The target is a TNase-like domain-containing protein from Microbacteriaceae: MVAVVDGDTIDVATDDGTARVRLIGIDTPEIGRGGEASECYADEARAFLDELLYGQEVELAGDPSQADVDKYGRLLRYVYIDGQSAAELAITAGAGYEYTFDVGYIHRESHQAAERDAIESAVGLWGACG

The starting antibody Fv, with VH and VL each numbered sequentially, is: VH: QVQLQQSGAEVKKPGSSVKVSCKASGGNFRDYYISWVRQAPGQGLEWMGGIVVAIRFANYAQKFQGRVTITADESTSTAYMELSSLRSEDTAVYYCAQSSEDRDYFQYWGKGTLVTVSS VL: SYVLTQPPSASGTPGQRVAISCSGSNSDARLRRVHWYQQLPGAAPKLLIYSNSLRPSGVPDRFSGSNSGTSASLAISRLQSEDEADYYCAAPVGYTESLVFGGGTKVTVL

Modelled complex:
């Protein structure tokens, strides 16, 4: 069972309790908290992921080239629904950006291609945010 | 409004340890990410590490790994930073700073604690 | 190790516009969210701009920020004598790395 925190973060019920997951290879606009303004398309990105994953059964996969957890203690995982990568689907829909920092991740090329196509088609945030 | 009150200045000898406190008020302490940032005299800001209070998960800058310990006590709404094996180059003002649990910018800062390391 | 580079100083006269750049050491890594802090003499740092361009409550609109993806900039319009301070950019470094501060820029009001 999945609950969506924002466009790149979910809570997943596992045998060992609830785990918070940060999706590898995607960065989505930040939802404002505590009087902070939201970034453009933040609510839409969260809604996309919510419609895709809420209450669903998902498969988590790590990436040996990445750490297991981030600096906030969140699991770094790919998230699959029916064999499809949630991060790649979100990037394809213009609901997030491809994210590489220093070291490439396993699916970097497919995420970069999805982003390029979304930019060229002006979908999602690429059409809605100047 | 969050307020962060830090413990007072300290003078330490090389090889000893220091533990600086940071008491928070004006919000929900469990929701905080508390970071420690130091500034040597005439120098810039340097992040040392931080703690997710709700789950007591601490993360440290590589430079300080093994020498720094960051903890939090929910019953007193207080975070602590302990730096061991002190050297003269550890002389600095040590700030605590607060952000929301998963944000990397510091909305509120303590006034700083001067730690002087000398023989 | 990742470095954020700022000019060491900048100056202007009252009423002028001053801009401070902040660039990362790795051109392959995009700066996604850059934050800015003001440190007045003898004081703790204060959050001035977060997430590239957003202002906390109480920060005047003459402070503005931008980010091109490879470089960020803080602009101070209508420069005032009280703007004389050190200014630091900051950004996260990957998923697990430390937060990094730039070296700081001392702004002098002539």
């Amino acid at each position: 069972m999945v609950a969506v925190v924002d466009g790149d973060t979910i809570d997943v019920a596992t045998d060992d309790g609830t785990a918070r997951v940060r999706l590898i290879g995607i960065d989505t606009p930040e939802i404002g908290r505590g009087g902070e303004a939201s970034e453009c398309y933040a609510d839409e990105a969260r809604a996309f992921l919510d419609e895709l994953l809420y209450g669903q059964e998902v498969e988590l996969a790590g990436d040996p080239s990445q750490a297991d957890v981030d600096k906030y203690g969140r699991l770094l995982r790919y998230v699959y629904i029916d064999g499809q990568s949630a991060a790649e689907l979100a990037i394809t829909a213009g609901a997030g950006y491809e994210y590489t920092f220093d070291v490439g991740y396993i699916h970097r090329e497919s995420h970069q291609a999805a982003e390029r196509d979304a930019i060229e088609s002006a979908v999602g945030l690429w059409g809605a945010c100047g | 409004q969050v307020q962060l009150q830090q413990s007072g200045a300290e003078v330490k000898k090389p090889g000893s340890s220091v533990k600086v406190s940071c008491k928070a008020s004006g919000g929900n302490f469990r929701d905080y990410y508390i970071s420690w940032v130091r500034q040597a005299p005439g120098q810039g800001l340097e992040w040392m590490g931080g703690i997710v209070v709700a789950i007591r998960f601490a993360n440290y800058a590589q430079k300080f790994q093994g020498r720094v310990t960051i903890t939090a006590d929910e019953s007193t709404s207080t975070a602590y930073m302990e730096l061991s094996s002190l050297r003269s180059e550890d002389t600095a003002v040590y700030y605590c700073a607060q952000s929301s649990e998963d944000r990397d910018y510091f909305q509120y800062w303590g006034k700083g604690t001067l730690v002087t390391v000398s023989s | 190790s990742y470095v954020l580079t700022q000019p060491p100083s900048a100056s202007g006269t009252p009423g002028q516009r001053v801009a401070i750049s902040c660039s990362g050491s790795n051109s392959d890594a995009r700066l996604r969210r850059v934050h800015w802090y003001q440190q007045l003499p003898g004081a703790a740092p204060k959050l001035l701009i977060y997430s590239n361009s957003l202002r906390p409550s109480g920060v005047p609109d003459r402070f503005s920020g931008s980010n091109s993806g490879t470089s960020a900039s803080l602009a101070i319009s209508r420069l005032q004598s009280e703007d004389e301070a050190d200014y630091y950019c900051a950004a996260p470094v990957g998923y697990t790395e430390s937060l990094v501060f730039g070296g700081g820029t001392k702004v002098t009001v002539l």

Every structure and binding outcome here comes from computation, not measurement.

Where does a variant with G to I at position 94 and Y to Q at position 95, both in VL, land relative to the starting design, our first incumbent?

Result: About on par in predicted binding, so the incumbent stays. VL Y95 lies against the target's R22, L76 and Y99 and hydrogen-bonds to the backbone at G25 and K71. Glutamine keeps only L76 of these, but reaches Q66 and F101, while VL I94 meets target D102. The new contacts may offset the lost ones.

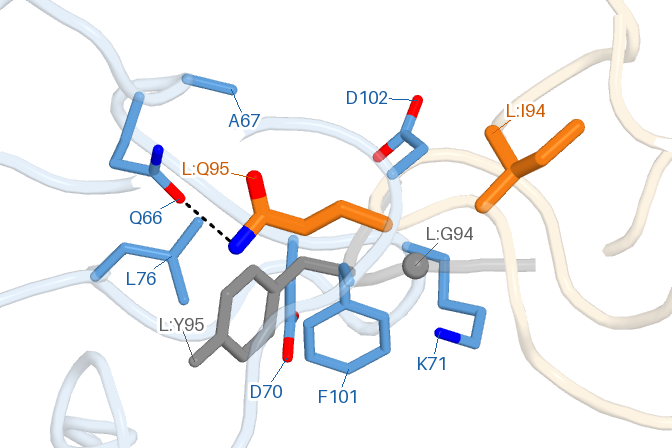
VL Y95Q and G94I near target Q66, L76, F101 and D102, with old side chains gray, new ones orange and target residues blue. Throughout, dashed lines are the polar contacts of just the one model drawn; the text goes by what most predictions agree on, which may be fewer bonds.

Do three VL swaps, R to M at position 32, R to Y at position 33 and L to Y at position 99, leave binding unchanged?

Result: No, predicted binding falls sharply. Both arginines form salt bridges with target D27, and VL R33 also pairs with E30 and E39. Their replacements still touch the target but cannot complement this acidic patch, which probably explains the loss. VL position 99 makes no lasting contact either way.

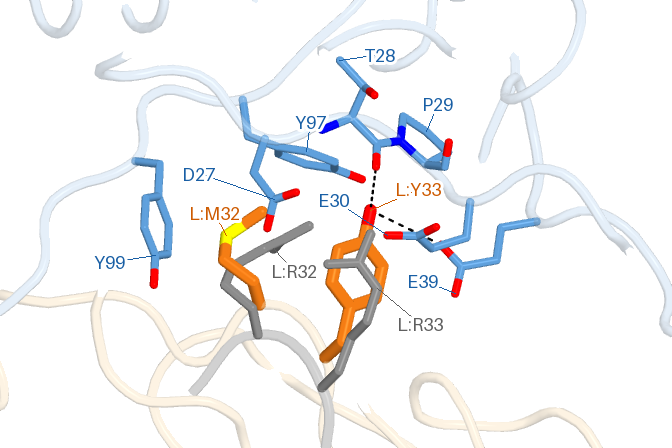
VL R33Y and R32M with target D27, E30, E39, Y97 and Y99.

Where does a variant stand with D to V at position 28, G to F at position 94 and Y to D at position 95, all in VL?

Result: Behind the incumbent in predicted binding. VL F94 settles against target F101 and D102, and VL V28 hardly engages. A short, charged aspartate at 95 gives up the tyrosine's packing and hydrogen bonds with almost nothing in return, making it the likeliest cause.

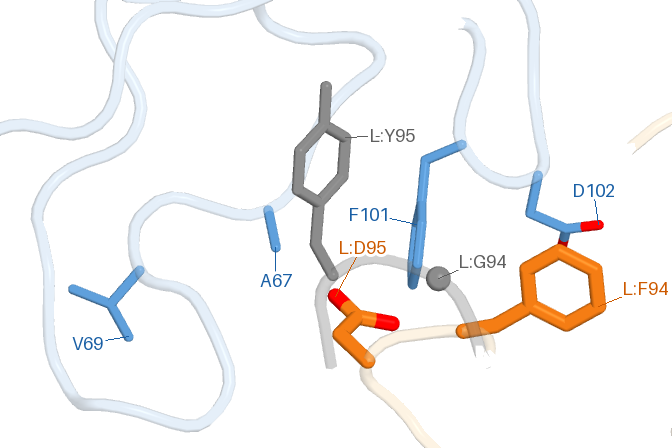
VL Y95D and G94F near target A67, V69, F101 and D102, with the old binder laid onto the new pose.

After F to D at position 57 of VH and R to Y at position 30 of VL, does binding go down?

Result: Yes, it is predicted to drop steeply, and the variant cannot be placed reliably on the target. In the incumbent, VH F57 in CDR-H2 covers the target's K71–G73 loop, whereas VL R30 has no steady partner. Losing the aromatic cover is a plausible cause, but there are no trustworthy new contacts to check.

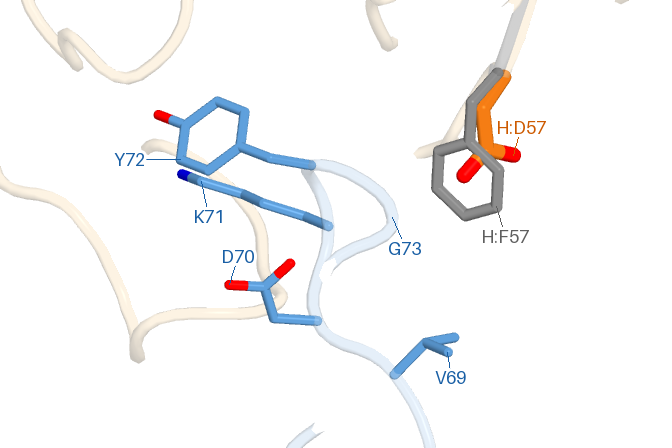
VH F57D beside target V69 to G73, with the variant laid onto the earlier design's pose.

Is affinity intact after F to Y at position 57 and Y to I at position 105 of VH, plus N to H at position 26 of VL?

Result: Yes, predicted affinity holds, and the incumbent stays. VH Y57 covers the same loop residues, as suits another aromatic ring. VH I105 loses the hydrogen bond to target E36, and VL H26 loses a glancing touch on F101, with no evident net cost.

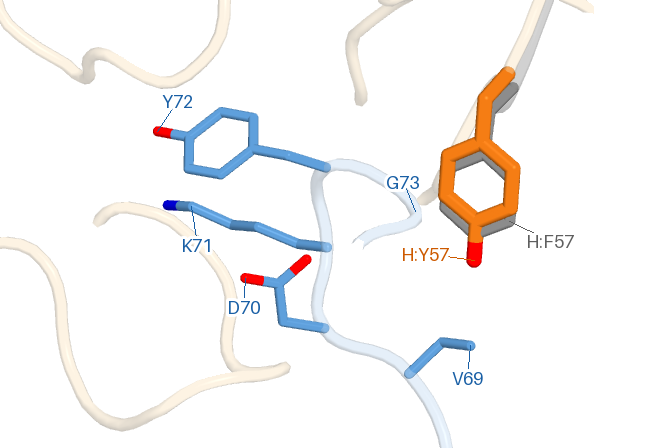
VH F57Y beside target V69 to G73.

Is a variant with Y to D at position 105 of VH and D to E at position 28 of VL likely to gain or lose affinity?

Result: It is predicted to lose affinity. VH D105 no longer contacts target E36, and VL E28 only grazes R108. Salt bridges also shift, with VH D102 trading target R33 for R20 and VH D104 gaining K71. Since the preceding variant tolerated isoleucine at 105, a negative charge near E36 may matter more than the missing ring.

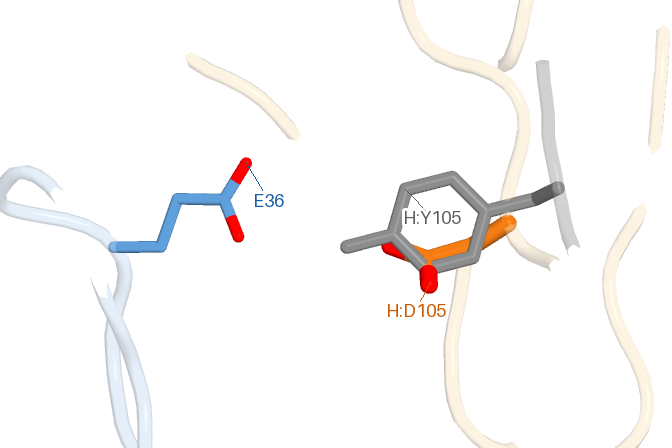
VH Y105D and target E36.

Where does a variant land with D to L at position 102 of VH, plus Y to N at position 50 and Y to W at position 95 of VL?

Result: Below the incumbent in predicted binding. VH L102, in CDR-H3, stays on target Y72 but cannot keep the salt bridge to R33. VL N50, in the framework, lets go of E36. VL W95 packs broadly, adding target D70 and F101, and trades the G25 hydrogen bond for one to Q66. The first two losses may outweigh that extra packing.

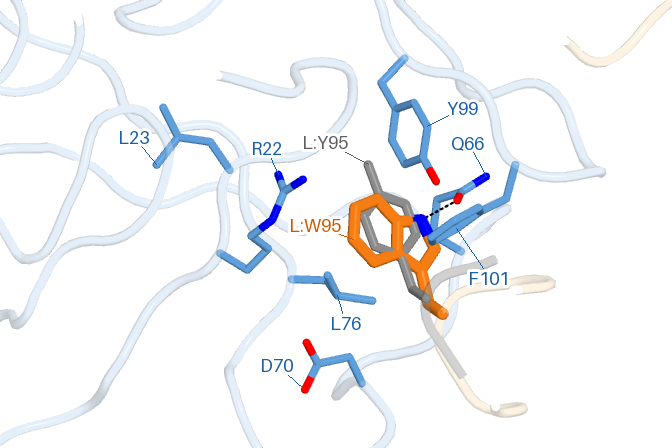
VL Y95W among target R22, Q66, D70, L76, Y99 and F101.

Do D to E at position 102 of VH and L to F at position 54 of VL leave binding unchanged?

Result: No, predicted binding rises, and this variant becomes the incumbent. The aspartate paired with target R33 but sat near the like-charged D6. Glutamate, one carbon longer, bridges to R20 and R74 and still rests on Y72. VL F54 extends its position's contact from target A37 to E39. Better reach could be helping at either site.

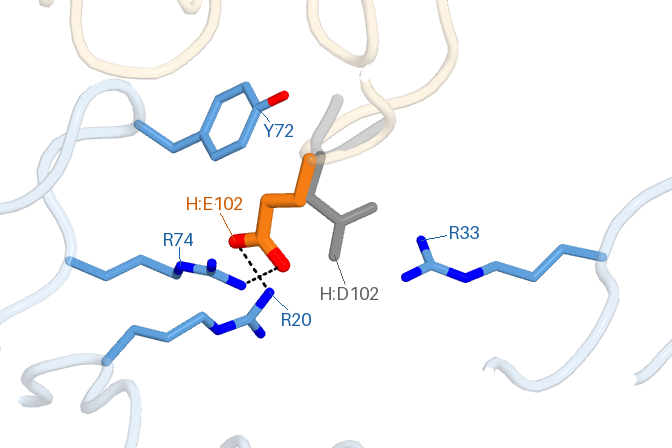
VH D102E with target R20, R33, Y72 and R74.

Where does a variant stand with R to L at position 103 of VH, plus F to G at position 54 and G to F at position 94 of VL?

Result: Behind the incumbent in predicted binding. VH R103 forms a salt bridge with target E30 and a hydrogen bond to the I31 backbone, and leucine can make neither. VL G54 abandons target A37 and E39, VL F94 only brushes the surface, and neighboring VL Y95 slips off R22 and Y99. Any of these losses could contribute.

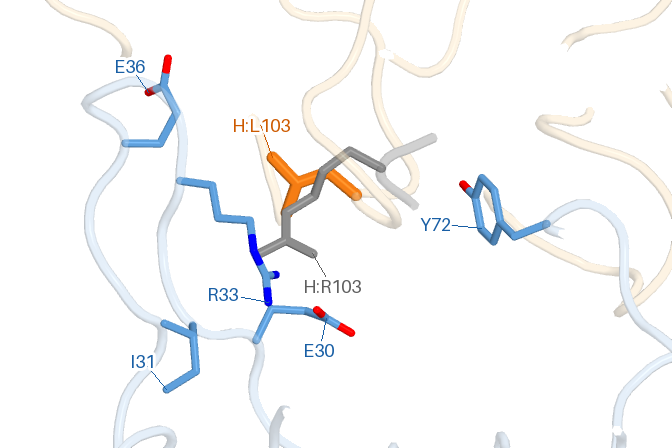
VH R103L near target E30, I31, R33 and Y72.

After R to W at position 103 of VH, with S to N at position 51 and G to F at position 94 of VL, does binding go down?

Result: Yes, the predicted fall is large, and no dependable bound structure emerges. VL S51 and G94 touch the target only lightly in the incumbent. That points toward the bulky, uncharged tryptophan replacing the partner of target E30, though this remains an inference.

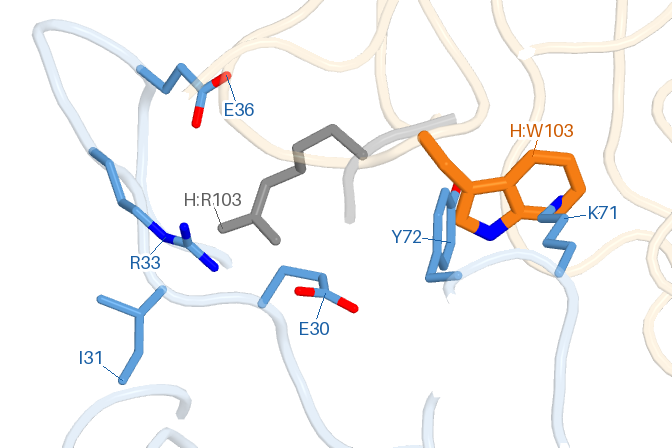
VH R103W near target E30, I31, R33 and Y72, with the variant laid onto the earlier design's pose.

Is affinity intact after E to Y at position 101 and Y to H at position 105 of VH, plus S to P at position 98 of VL?

Result: Predicted affinity actually increases, and all three swaps carry forward. VH E101 only skimmed target R20 and R33. Tyrosine lies against Y72 and hydrogen-bonds to its backbone, while its own backbone bonds to R33. VH H105 keeps the hydrogen bond to E36, VL P98 has no steady contact, and the unchanged VL R30 finds a salt bridge with target E115. The new aromatic pairing may be the main gain, but it is not tested alone.

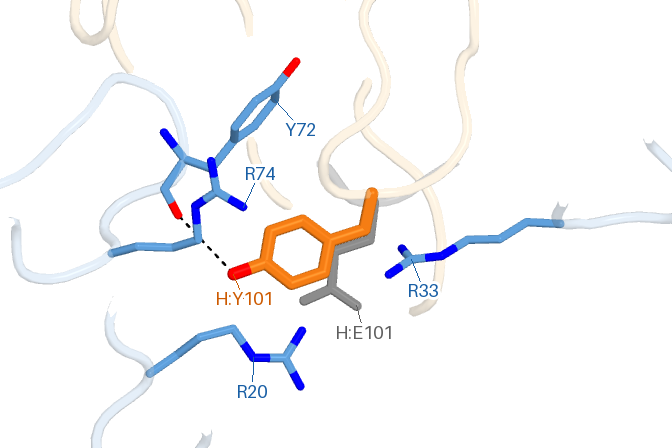
VH E101Y with target R20, R33, Y72 and R74.

Is a variant with V to P at position 53 and S to D at position 100 of VH, plus R to W at position 32 of VL, likely to gain or lose affinity?

Result: It is predicted to gain, and becomes the incumbent. By now VL R32, in CDR-L1, has no salt bridge to target D27, and instead touches Y97 and the E98 backbone. Tryptophan spreads across Y97, E98 and Y99 and hydrogen-bonds to the T100 backbone, a natural fit for this aromatic stretch. That seems the likeliest benefit, since VH P53 makes no contact and VH D100 brings a like charge near target E36.

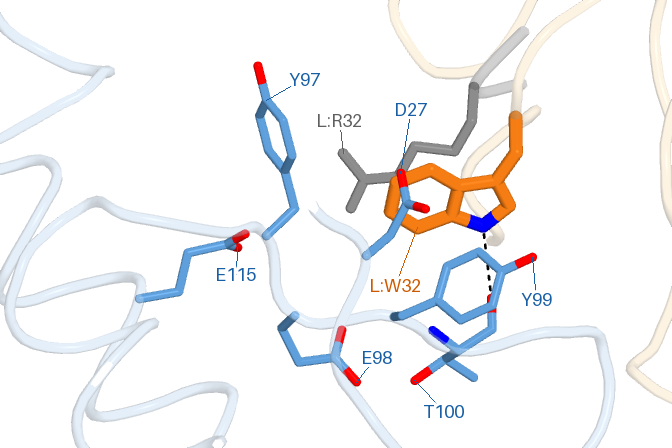
VL R32W with target D27 and Y97 to T100.

Where does a variant land with Y to N at position 33 and F to R at position 57 of VH, plus Y to N at position 95 of VL?

Result: Far below the incumbent in predicted binding. VH N33 still touches target Y72. VH R57 bonds to the D70 backbone and keeps K71, but uncovers V69, Y72 and G73. VL N95 retains only L76 and the backbone bond to K71. Removing three rings at once probably strips away too much close packing.

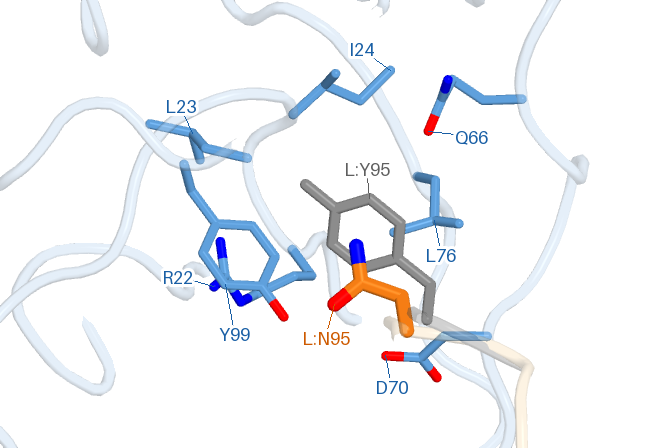
VL Y95N among target R22, D70, L76 and Y99.

Does binding stay unchanged with H to Y at position 105 of VH, plus F to L at position 54 and T to G at position 96 of VL?

Result: No, predicted binding drops sharply. VH Y105 still hydrogen-bonds to target E36, VL L54 loses E39, and VH R103 loses some packing on E30. VL position 96 only skirts the target's V69–K71 stretch with either residue. These small changes do not explain so large a fall, although glycine might loosen CDR-L3.

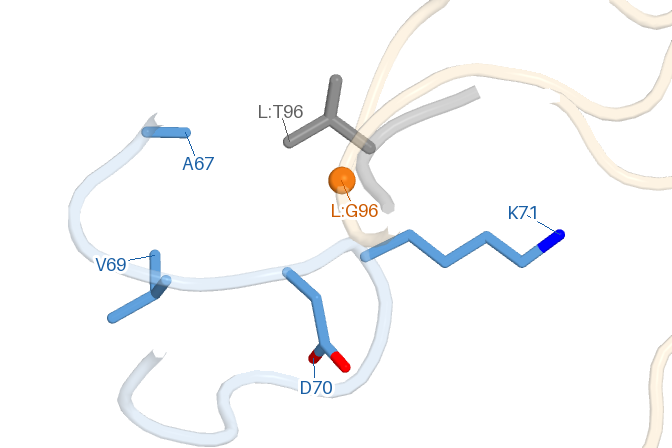
VL T96G near target A67, V69, D70 and K71.

Where does a variant stand with R to S at position 103 and Q to R at position 107 of VH, plus R to V at position 30 of VL?

Result: Behind the incumbent in predicted binding. VH R107 turns a hydrogen bond with target E36 into a salt bridge. However, VH S103 keeps only its backbone bond to Y72, and VL V30 loses E115. One new charge pair apparently cannot make up for those lost at E30 and E115.

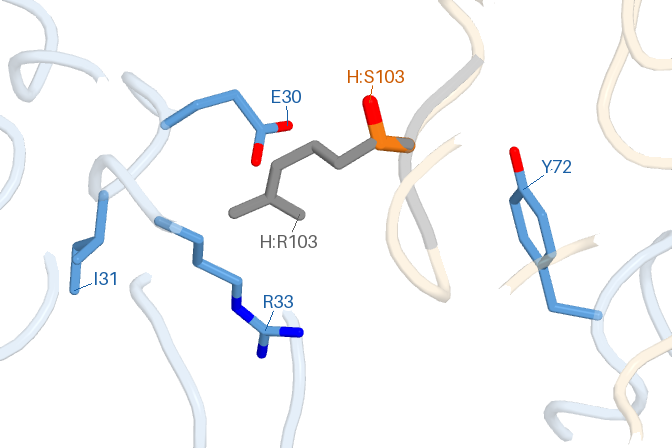
VH R103S with target E30, I31, R33 and Y72.

After R to Q at position 103 of VH, with R to T at position 30 and Y to F at position 50 of VL, does binding go down?

Result: Yes, predicted binding declines. VL F50 rests on target E36 just as tyrosine did. VH Q103, though long and polar, holds only the backbone bond to Y72, and VL T30 leaves E115 unpaired. The missing positive charges again look responsible, but their effects cannot be separated.

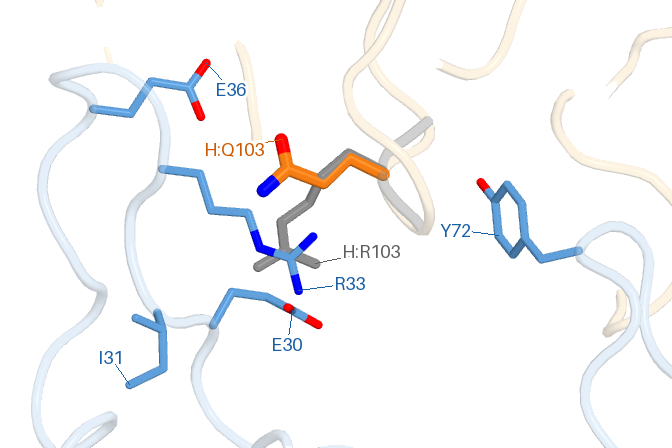
VH R103Q with target E30, I31, R33 and Y72.

The best design carries V53P, S100D, E101Y, D102E and Y105H in VH, and R32W, L54F and S98P in VL. It has a confidently modelled interface and is predicted to bind far better than the start.

Its sequence is: VH: QVQLQQSGAEVKKPGSSVKVSCKASGGNFRDYYISWVRQAPGQGLEWMGGIVPAIRFANYAQKFQGRVTITADESTSTAYMELSSLRSEDTAVYYCAQSDYERDHFQYWGKGTLVTVSS VL: SYVLTQPPSASGTPGQRVAISCSGSNSDARLWRVHWYQQLPGAAPKLLIYSNSFRPSGVPDRFSGSNSGTSASLAISRLQSEDEADYYCAAPVGYTEPLVFGGGTKVTVL

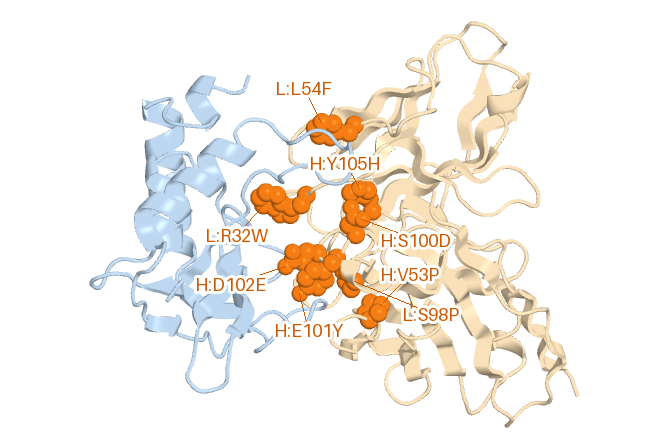
The final complex, with the target pale blue, the binder pale orange and side chains that differ from the start as orange spheres.

Against this target, the predictions favor aromatic packing flanked by matched charges. The target's V69–G73 loop, especially Y72, is covered by rings at VH 33, 57 and 101, with either phenylalanine or tyrosine suiting 57. Its Y97–F101 stretch takes tryptophan at VL 32 and tyrosine at VL 95, although glutamine at 95 holds level in the starting design when paired with VL I94.

The target's acidic D27, E30 and E39 favor arginine at VL 33 and VH 103, with phenylalanine at VL 54 resting on E39. Its E115 pairs with VL R30, its basic R20, R33 and R74 with glutamate at VH 102, and its E36 with a hydrogen-bonding side chain such as histidine at VH 105.

The predictions argue against removing those arginines, placing aspartate at VH 57, VH 105 or VL 95, shrinking VL F54, or giving up several rings together. Because every variant combines swaps, each single-position preference remains an inference.